Researcher: The target is a PepSY domain-containing protein from the Rhizobium/Agrobacterium group, with this sequence: MITEQQAIEAAERFLTHRKYTPWDETSVRVTFSEIKSRPTFVVSAYDAVPPGEEEWMQPPSVPVAYLVDAIGGIVYGIETERGRTVFG

The starting design is a 92-residue minibinder: SVNMEILEVDAFIFEGKITVLVYFKVKGLDFRIVVDEDLVGNIDTFKISLEVGHDSEGVNPLDKGISSSETLEVKERLSKTMVKAVEKYRAN

Here is the predicted structure of the unmutated complex.
């Protein structure tokens, strides 16, 4: 299995390619779960507050979770307020 | 024309390919689709899923009151949207 740090790094690479903006590093949390018998690191974080804005200006939001395969170390899905989407 | 709204378009790398996720609404129902860069122009391969779900098996749009001609229009608009998303991703 990969480490929690490796899972965080995989999620951060995925986020960078997806959104081109960083996440709030202080909000990053990792849990382990088996999702349909797939060992998974669930890495969650809020988006960083945009430059020139304050946290109170942001619309209400939930964190985005990145589903990292604990064996292969790839992000294979995401979970947002819209629900869970599995890519592969 | 069909009552359709694009809600969100995401592009990312999955298994070495630019992959596009679109959330959209048709006739008041929420859907999603995930297609990689090799298939964004090939509407015959599109599998439309309900937005909230764990499986990516498609749903039959006729079962949701969306006609065959409406489904074609939806897929064509999705294809245009996703082709643009891939082009935008490549440009960055």
């Amino acid at each position: 299995m990969i480490t929690e740090q490796q899972a965080i790094e995989a999620a951060e690479r995925f986020l960078t390619h997806r959104k081109y903006t960083p996440w709030d590093e202080t909000s990053v949390r990792v849990t382990f779960s088996e999702i349909k018998s797939r060992p998974t690191f669930v890495v969650s974080a809020y988006d960083a507050v945009p430059p020139g804005e304050e946290e109170w200006m942001q619309p209400p939001s939930v964190p985005v979770a990145y589903l990292v395969d604990a064996i292969g170390g790839i992000v294979y899905g995401i979970e947002t307020e819209r629900g869970r989407t599995v890519f592969g | 024309s069909v009552n359709m709204e694009i809600l969100e378009v995401d592009a990312f790398i999955f298994e070495g390919k630019i992959t596009v996720l679109v959330y959209f609404k048709v006739k008041g129902l929420d859907f999603r689709i995930v297609v990689d860069e090799d298939l964004v122009g090939n509407i015959d391969t599109f599998k439309i899923s309900l937005e909230v779900g764990h499986d990516s098996e498609g749903v039959n749009p006729l079962d949701k009151g969306i006609s065959s001609s409406e489904t074609l229009e939806v897929k064509e608009r999705l294809s245009k949207t996703m082709v643009k998303a891939v082009e935008k991703y490549r440009a960055n």

Where does it sit?

Modeller: The site spans the target's helical Phe14, His17 and Arg18, strands and loops between Ile74 and Gly88, and Lys36. The binder meets it mainly with its strands, offering aromatic rings to nonpolar surfaces and acidic side chains to basic ones. All structures and binding outcomes here are computed, and none has been measured.

Researcher: What happens to binding when the binder carries Phe12 to Val and Glu51 to Asp?

Modeller: Predicted binding deteriorates. Phe12, on the first strand, lies against the target's Phe14, Arg18 and Phe87, while fourth-strand Glu51 forms a salt bridge with target Arg82. Shorter side chains may not reach those partners, but the variant has no reliable pose to show it.

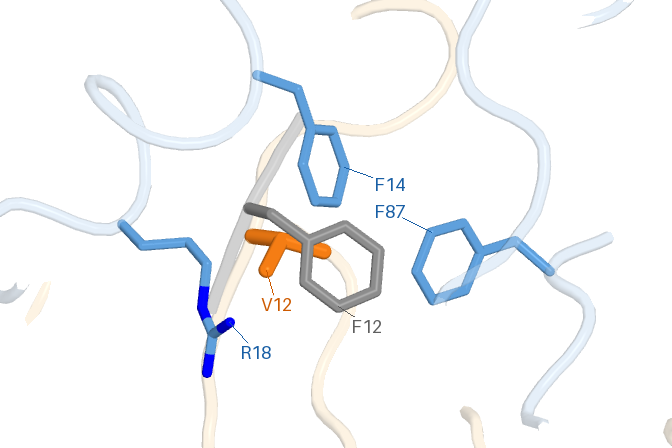
Phe12 to Val, with the old side chain gray, the new one orange, and target Phe14, Arg18 and Phe87 blue. Throughout, dashed lines are the polar contacts of just the one model drawn; some don't hold up in repeat predictions, and the text doesn't count them.

Researcher: Is the variant with Glu51 to Gln and His54 to Phe worth pursuing?

Modeller: Yes, it is predicted to bind better, and becomes the parent sequence for subsequent mutations. Gln51 gives up the salt bridge and only grazes target Arg82 and Gly83. In a binder loop, Phe54 keeps histidine's contact with target Arg84 and adds Lys36, perhaps because a nonpolar ring suits their hydrocarbon stems. Binder Arg32 also gains a hydrogen bond to target Arg84's backbone. Neither mutation can be credited alone.

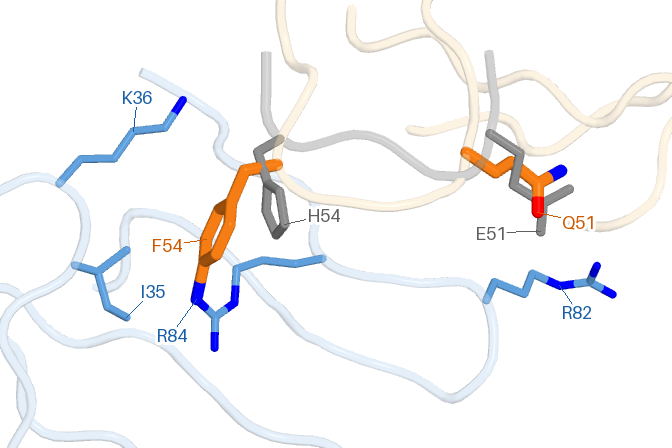
His54 to Phe and Glu51 to Gln, beside target Ile35, Lys36, Arg82 and Arg84.

Researcher: With Phe12 to Tyr and Phe14 to Trp, would the binder hold on more firmly?

Modeller: No, far less firmly in the prediction, with no dependable pose. These first-strand rings both touch target Phe87, and binder Phe14 also meets target Tyr76 and Gly88. An added hydroxyl and a larger ring may fit that surface poorly.

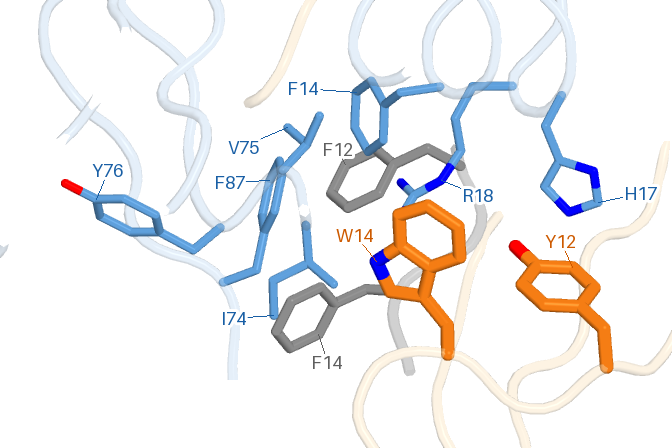
Phe14 to Trp and Phe12 to Tyr, with target residues including Phe14, Arg18, Tyr76 and Phe87.

Researcher: Estimate whether Phe14 to Val with Gln51 to Lys improves, impairs or maintains binding.

Modeller: It likely impairs binding severely, and the modelled placement is uncertain. Valine removes the ring covering target Tyr76 and Phe87, and lysine could put a positive charge beside target Arg82.

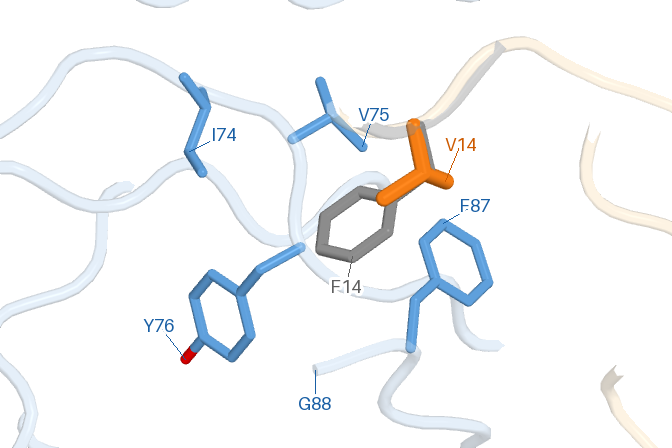
Phe14 to Val, laid onto the parent's pose near target Ile74, Val75, Tyr76, Phe87 and Gly88.

Researcher: What happens with Ala11 to Ser and Glu76 to Arg?

Modeller: Predicted binding improves, and both join the parent sequence. First-strand Ala11 makes a backbone hydrogen bond to target Tyr20, whereas serine merely brushes target His17 and Arg18. Position 76, on the binder's helix, has no consistent target contact either way. These contacts don't explain the gain.

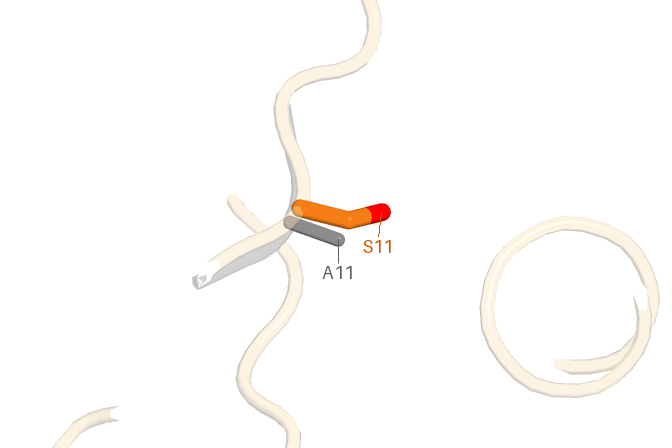
Ala11 to Ser, with no target residue close enough to draw.

Researcher: Is Asp10 to Arg with Asn92 to Lys worth pursuing?

Modeller: No, it is expected to bind far worse, and cannot be placed reliably. First-strand Asp10 forms a salt bridge with target Arg18, so reversing its charge plausibly turns attraction into repulsion. Asn92, at the binder's end, has no steady partner on the target.

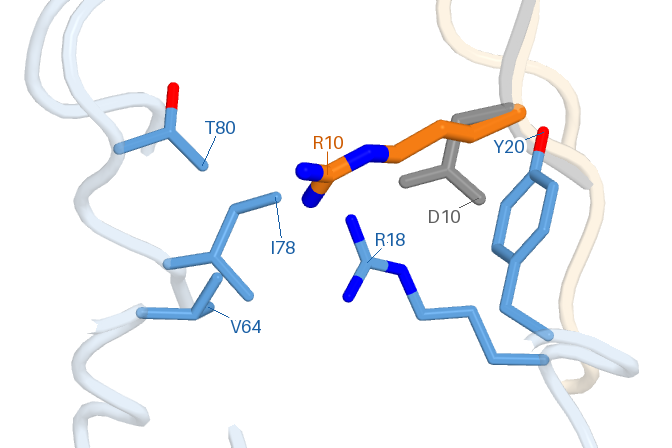
Asp10 to Arg, laid onto the parent's pose near target Arg18, Tyr20, Val64, Ile78 and Thr80.

Researcher: Would Phe12 to Tyr with Phe14 to Leu give a firmer hold?

Modeller: No, the predicted hold is much weaker, with no trustworthy pose. Leucine stays hydrophobic but has no flat ring for target Tyr76 and Phe87. Tyrosine again brings a hydroxyl toward target Phe14 and Phe87. Either could be responsible.

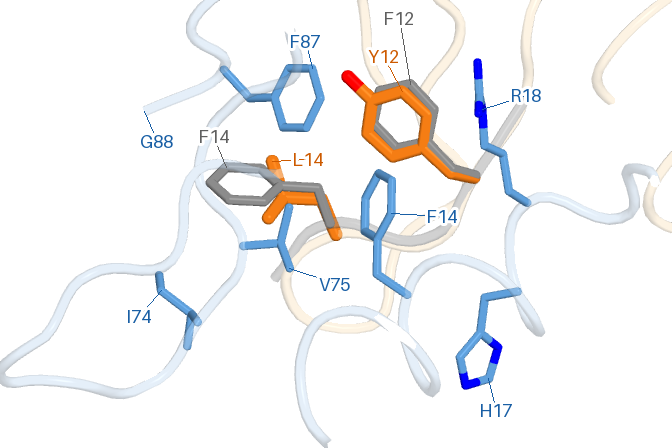
Phe12 to Tyr and Phe14 to Leu, laid onto the parent's pose near target Phe14, His17, Arg18 and Phe87.

Researcher: What is your estimate for Leu7 to Tyr with Phe14 to Val?

Modeller: It likely impairs binding. First-strand position 7 rests against target Arg82 either way. Val14 keeps target Phe87 but loses Tyr76 and Gly88. New contacts elsewhere, including binder Glu15 against target Ile74, apparently don't compensate.

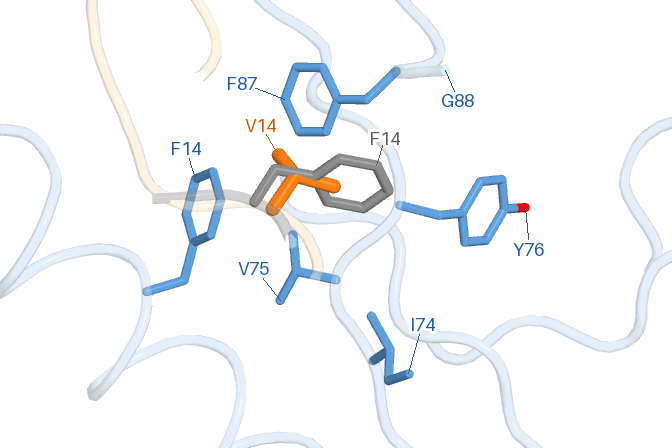
Phe14 to Val, among target Phe14, Ile74, Val75, Tyr76, Phe87 and Gly88.

Researcher: How does binding respond to Ile13 to Lys and Gln51 to Lys?

Modeller: It probably deteriorates sharply, and no clear pose emerges. In the current parent, first-strand Ile13 lies against target His17, and Gln51 against target Arg82. Extra positive charge may be unwelcome on this arginine-rich surface.

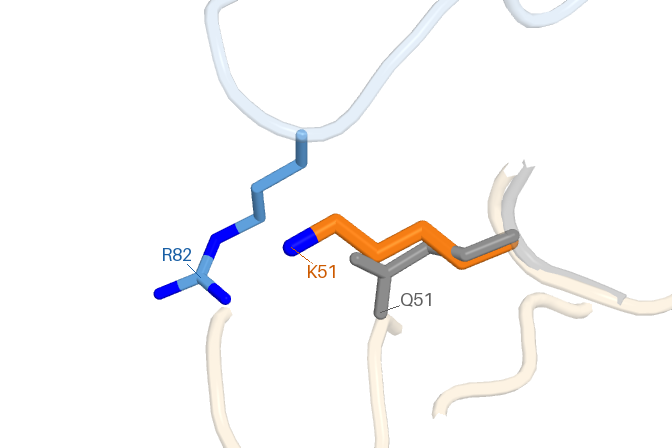
Gln51 to Lys, laid onto the parent's pose beside target Arg82.

Researcher: Is Ser11 to Asp with Phe12 to Thr worth taking further?

Modeller: No, predicted binding is far worse, and the pose is unresolved. Small, polar threonine probably cannot replace the ring against target Phe14, Arg18 and Phe87. Aspartate adds charge where serine only skims the target, and its separate effect is unknown.

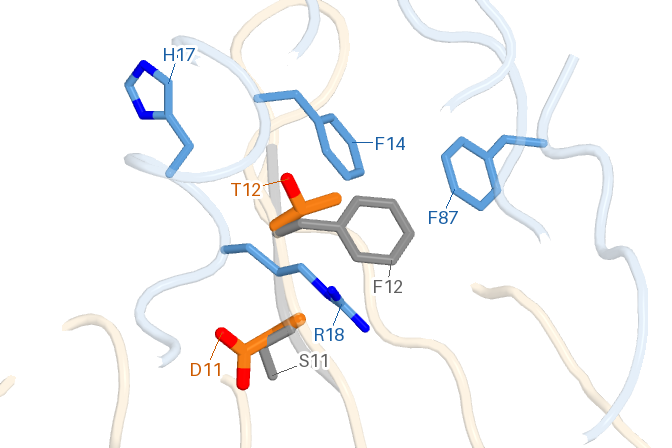
Phe12 to Thr and Ser11 to Asp, laid onto the parent's pose near target Phe14, His17, Arg18 and Phe87.

Researcher: Would the binder grip more firmly with Asp10 to Gln and Phe54 to Trp?

Modeller: No, less firmly, as modelled. Gln10 trades the salt bridge with target Arg18 for a hydrogen bond. The parent's Phe54 touches target Ile35, Lys36, Arg84 and Val86, while bulkier tryptophan retains only Arg84. Both losses may matter, despite a new salt bridge between binder Glu57 and target Lys36.

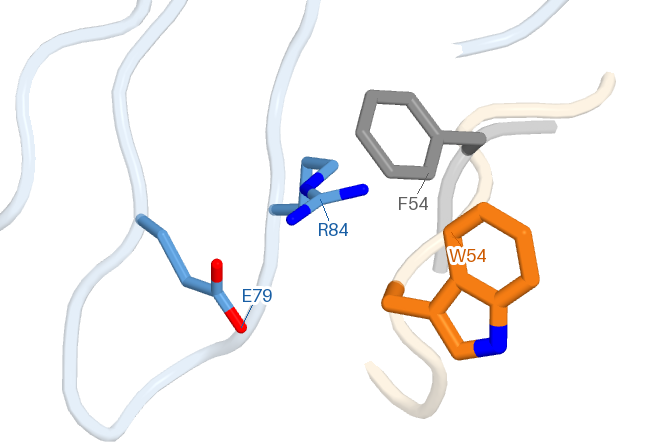
Phe54 to Trp near target Glu79 and Arg84, with the parent laid onto the new pose.

Researcher: Estimate the effect of Tyr23 to Asn with Gln51 to Trp.

Modeller: It likely impairs binding greatly. Second-strand position 23 still touches target Arg82, and Trp51 spreads from that arginine across target Gly83, Arg84 and Thr85. The contacts don't account for the drop, and touching more of the target is no guarantee of improvement.

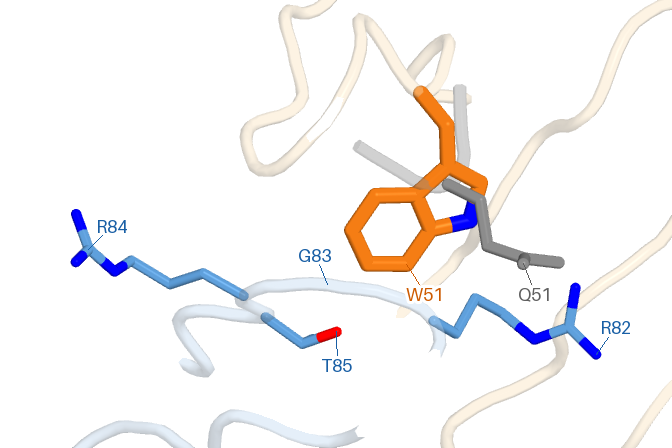
Gln51 to Trp, with target Arg82, Gly83, Arg84 and Thr85.

Researcher: What happens when the binder carries Phe14 to Val and Phe54 to Asp?

Modeller: Binding probably deteriorates. Of their target partners, Val14 keeps only Phe87 and Asp54 only Arg84, without a salt bridge. Binder Asp10 and Arg32 also lose packing against target Arg18 and Thr85, respectively. Removing both rings seems to leave less surface covered.

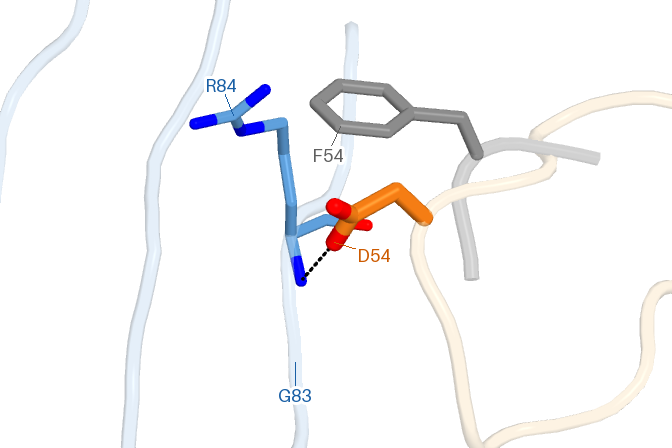
Phe54 to Asp near target Gly83 and Arg84, with the parent laid onto the new pose.

Researcher: Is Tyr23 to Ile with Phe54 to Ile worth pursuing?

Modeller: No, it is predicted to bind worse. Ile23 still meets target Arg82, but Ile54 has no lasting target contact. Hydrophobicity alone may be insufficient there without the ring's reach and shape.

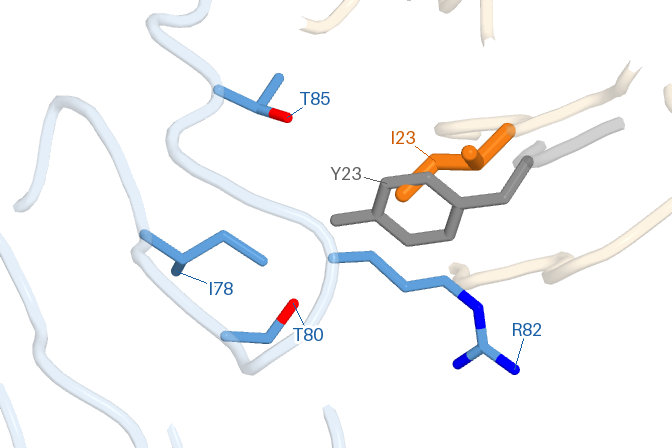
Tyr23 to Ile, with target Ile78, Thr80, Arg82 and Thr85.

Researcher: Would Glu8 to Trp with Arg32 to Tyr tighten the hold?

Modeller: No, the computed hold is far weaker, without a convincing pose. First-strand Glu8 forms a salt bridge with target Arg82, and third-strand Arg32 lies against target Thr85 and hydrogen-bonds to it. Bulky neutral rings probably cannot reproduce those polar links.

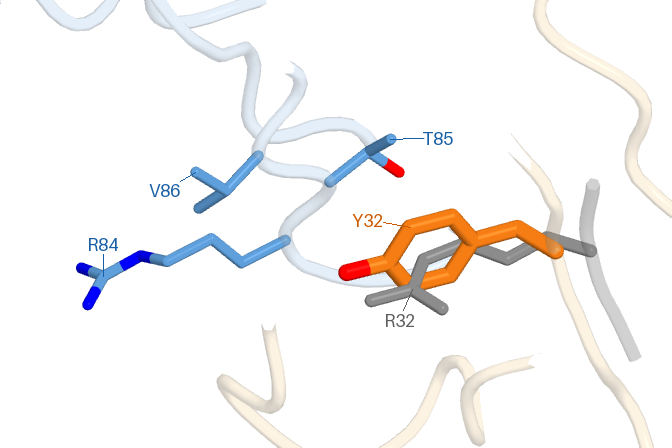
Arg32 to Tyr, with target Arg84, Thr85 and Val86.

Researcher: Estimate whether Asp36 to Asn with Gly58 to Ser improves, impairs or maintains binding.

Modeller: It likely improves binding greatly, and becomes the parent sequence. Neither position, on the third and fifth strands respectively, steadily touches the target before or after. Elsewhere, binder Arg32 and Gln51 gain hydrogen bonds to target Arg82's backbone, and binder Phe54 reaches target Glu79. Replacing a flexible glycine might steady the sheet, but that is an inference, and the two mutations aren't separated.

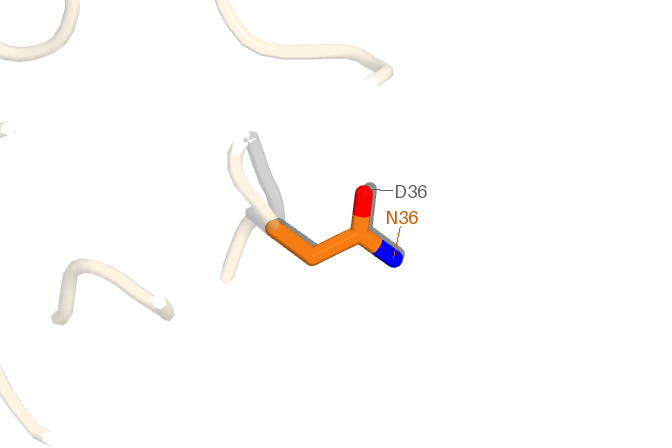
Asp36 to Asn, with no target residue near enough to show.

Researcher: What happens with Arg32 to Ser and Phe54 to His?

Modeller: Predicted binding deteriorates. Short Ser32 loses arginine's hydrogen bonds to target Thr85 and the backbone of Arg82 and Arg84. His54 preserves a backbone-to-backbone hydrogen bond with target Arg84, but loses the packing against Glu79, Gly83 and Arg84. Binder Asp55's salt bridge to that arginine goes too, and new hydrogen bonds from binder Tyr23 and Ser56 seem insufficient.

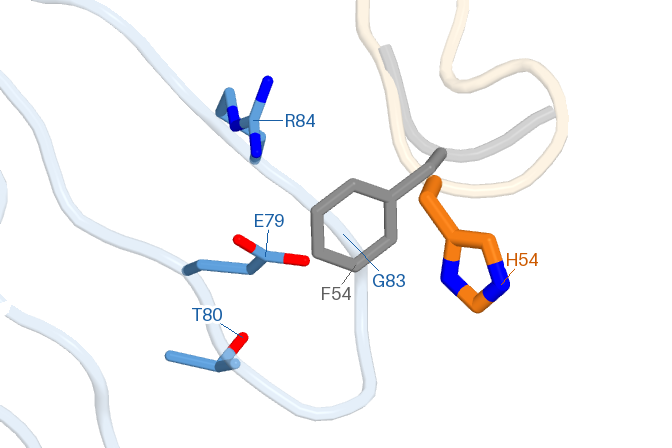
Phe54 to His, with target Glu79, Thr80, Gly83 and Arg84.

Researcher: Is Gln51 to Ala with Phe54 to Gln worth pursuing?

Modeller: No, it is expected to bind far worse. Ala51 lacks the amide that bonds to target Arg82's backbone, and Gln54 hardly reaches target Arg84. Binder Arg32 loses its own bond to that Arg82, and binder Asp55 its salt bridge, suggesting that these contacts support one another.

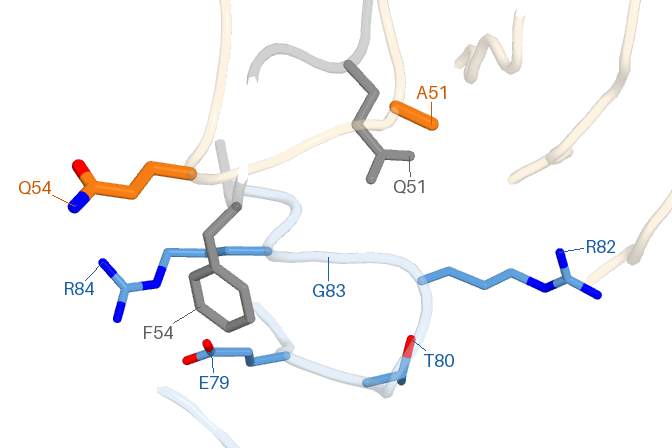
Phe54 to Gln and Gln51 to Ala, with target Glu79, Thr80, Arg82, Gly83 and Arg84.

Researcher: Which design comes out best overall?

Modeller: The one carrying Ala11 to Ser, Asp36 to Asn, Glu51 to Gln, His54 to Phe, Gly58 to Ser and Glu76 to Arg. It is predicted to bind far better than the start, with a confidently modelled interface. Its sequence is: SVNMEILEVDSFIFEGKITVLVYFKVKGLDFRIVVNEDLVGNIDTFKISLQVGFDSESVNPLDKGISSSETLEVKRRLSKTMVKAVEKYRAN

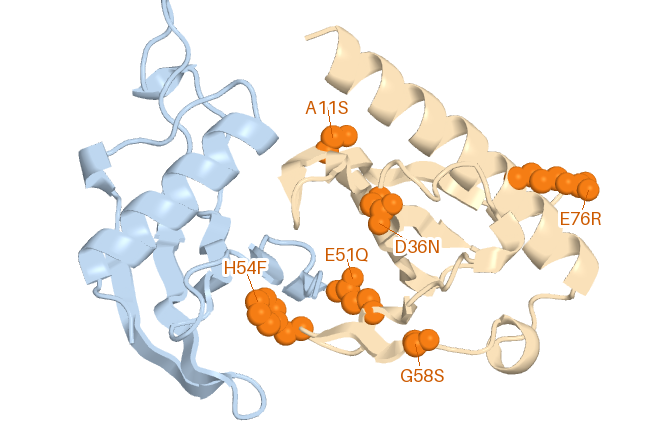
The whole final complex, with the target pale blue, the binder pale orange, and side chains that differ from the start as orange spheres.

Researcher: What does this target want from a binder?

Modeller: The predictions favor phenylalanine at binder positions 12 and 14, covering the target's Phe14, Tyr76 and Phe87, and acidic side chains at 8 and 10, paired with target Arg82 and Arg18. Along the target's stretch from Glu79 to Thr85, they favor the binder's long hydrogen-bond donors Arg32 and Gln51, its Phe54 ring and its acidic Asp55. Away from direct contact, they favor binder Asn36 and Ser58 together.

They disfavor added positive charge at binder positions 10, 13 and 51, replacing Arg32, and swapping the three interface phenylalanines for smaller, larger or more polar residues. Since every variant pairs two mutations, these preferences are inferred, and they are best supported at 12, 14 and 54, where varied replacements point the same way.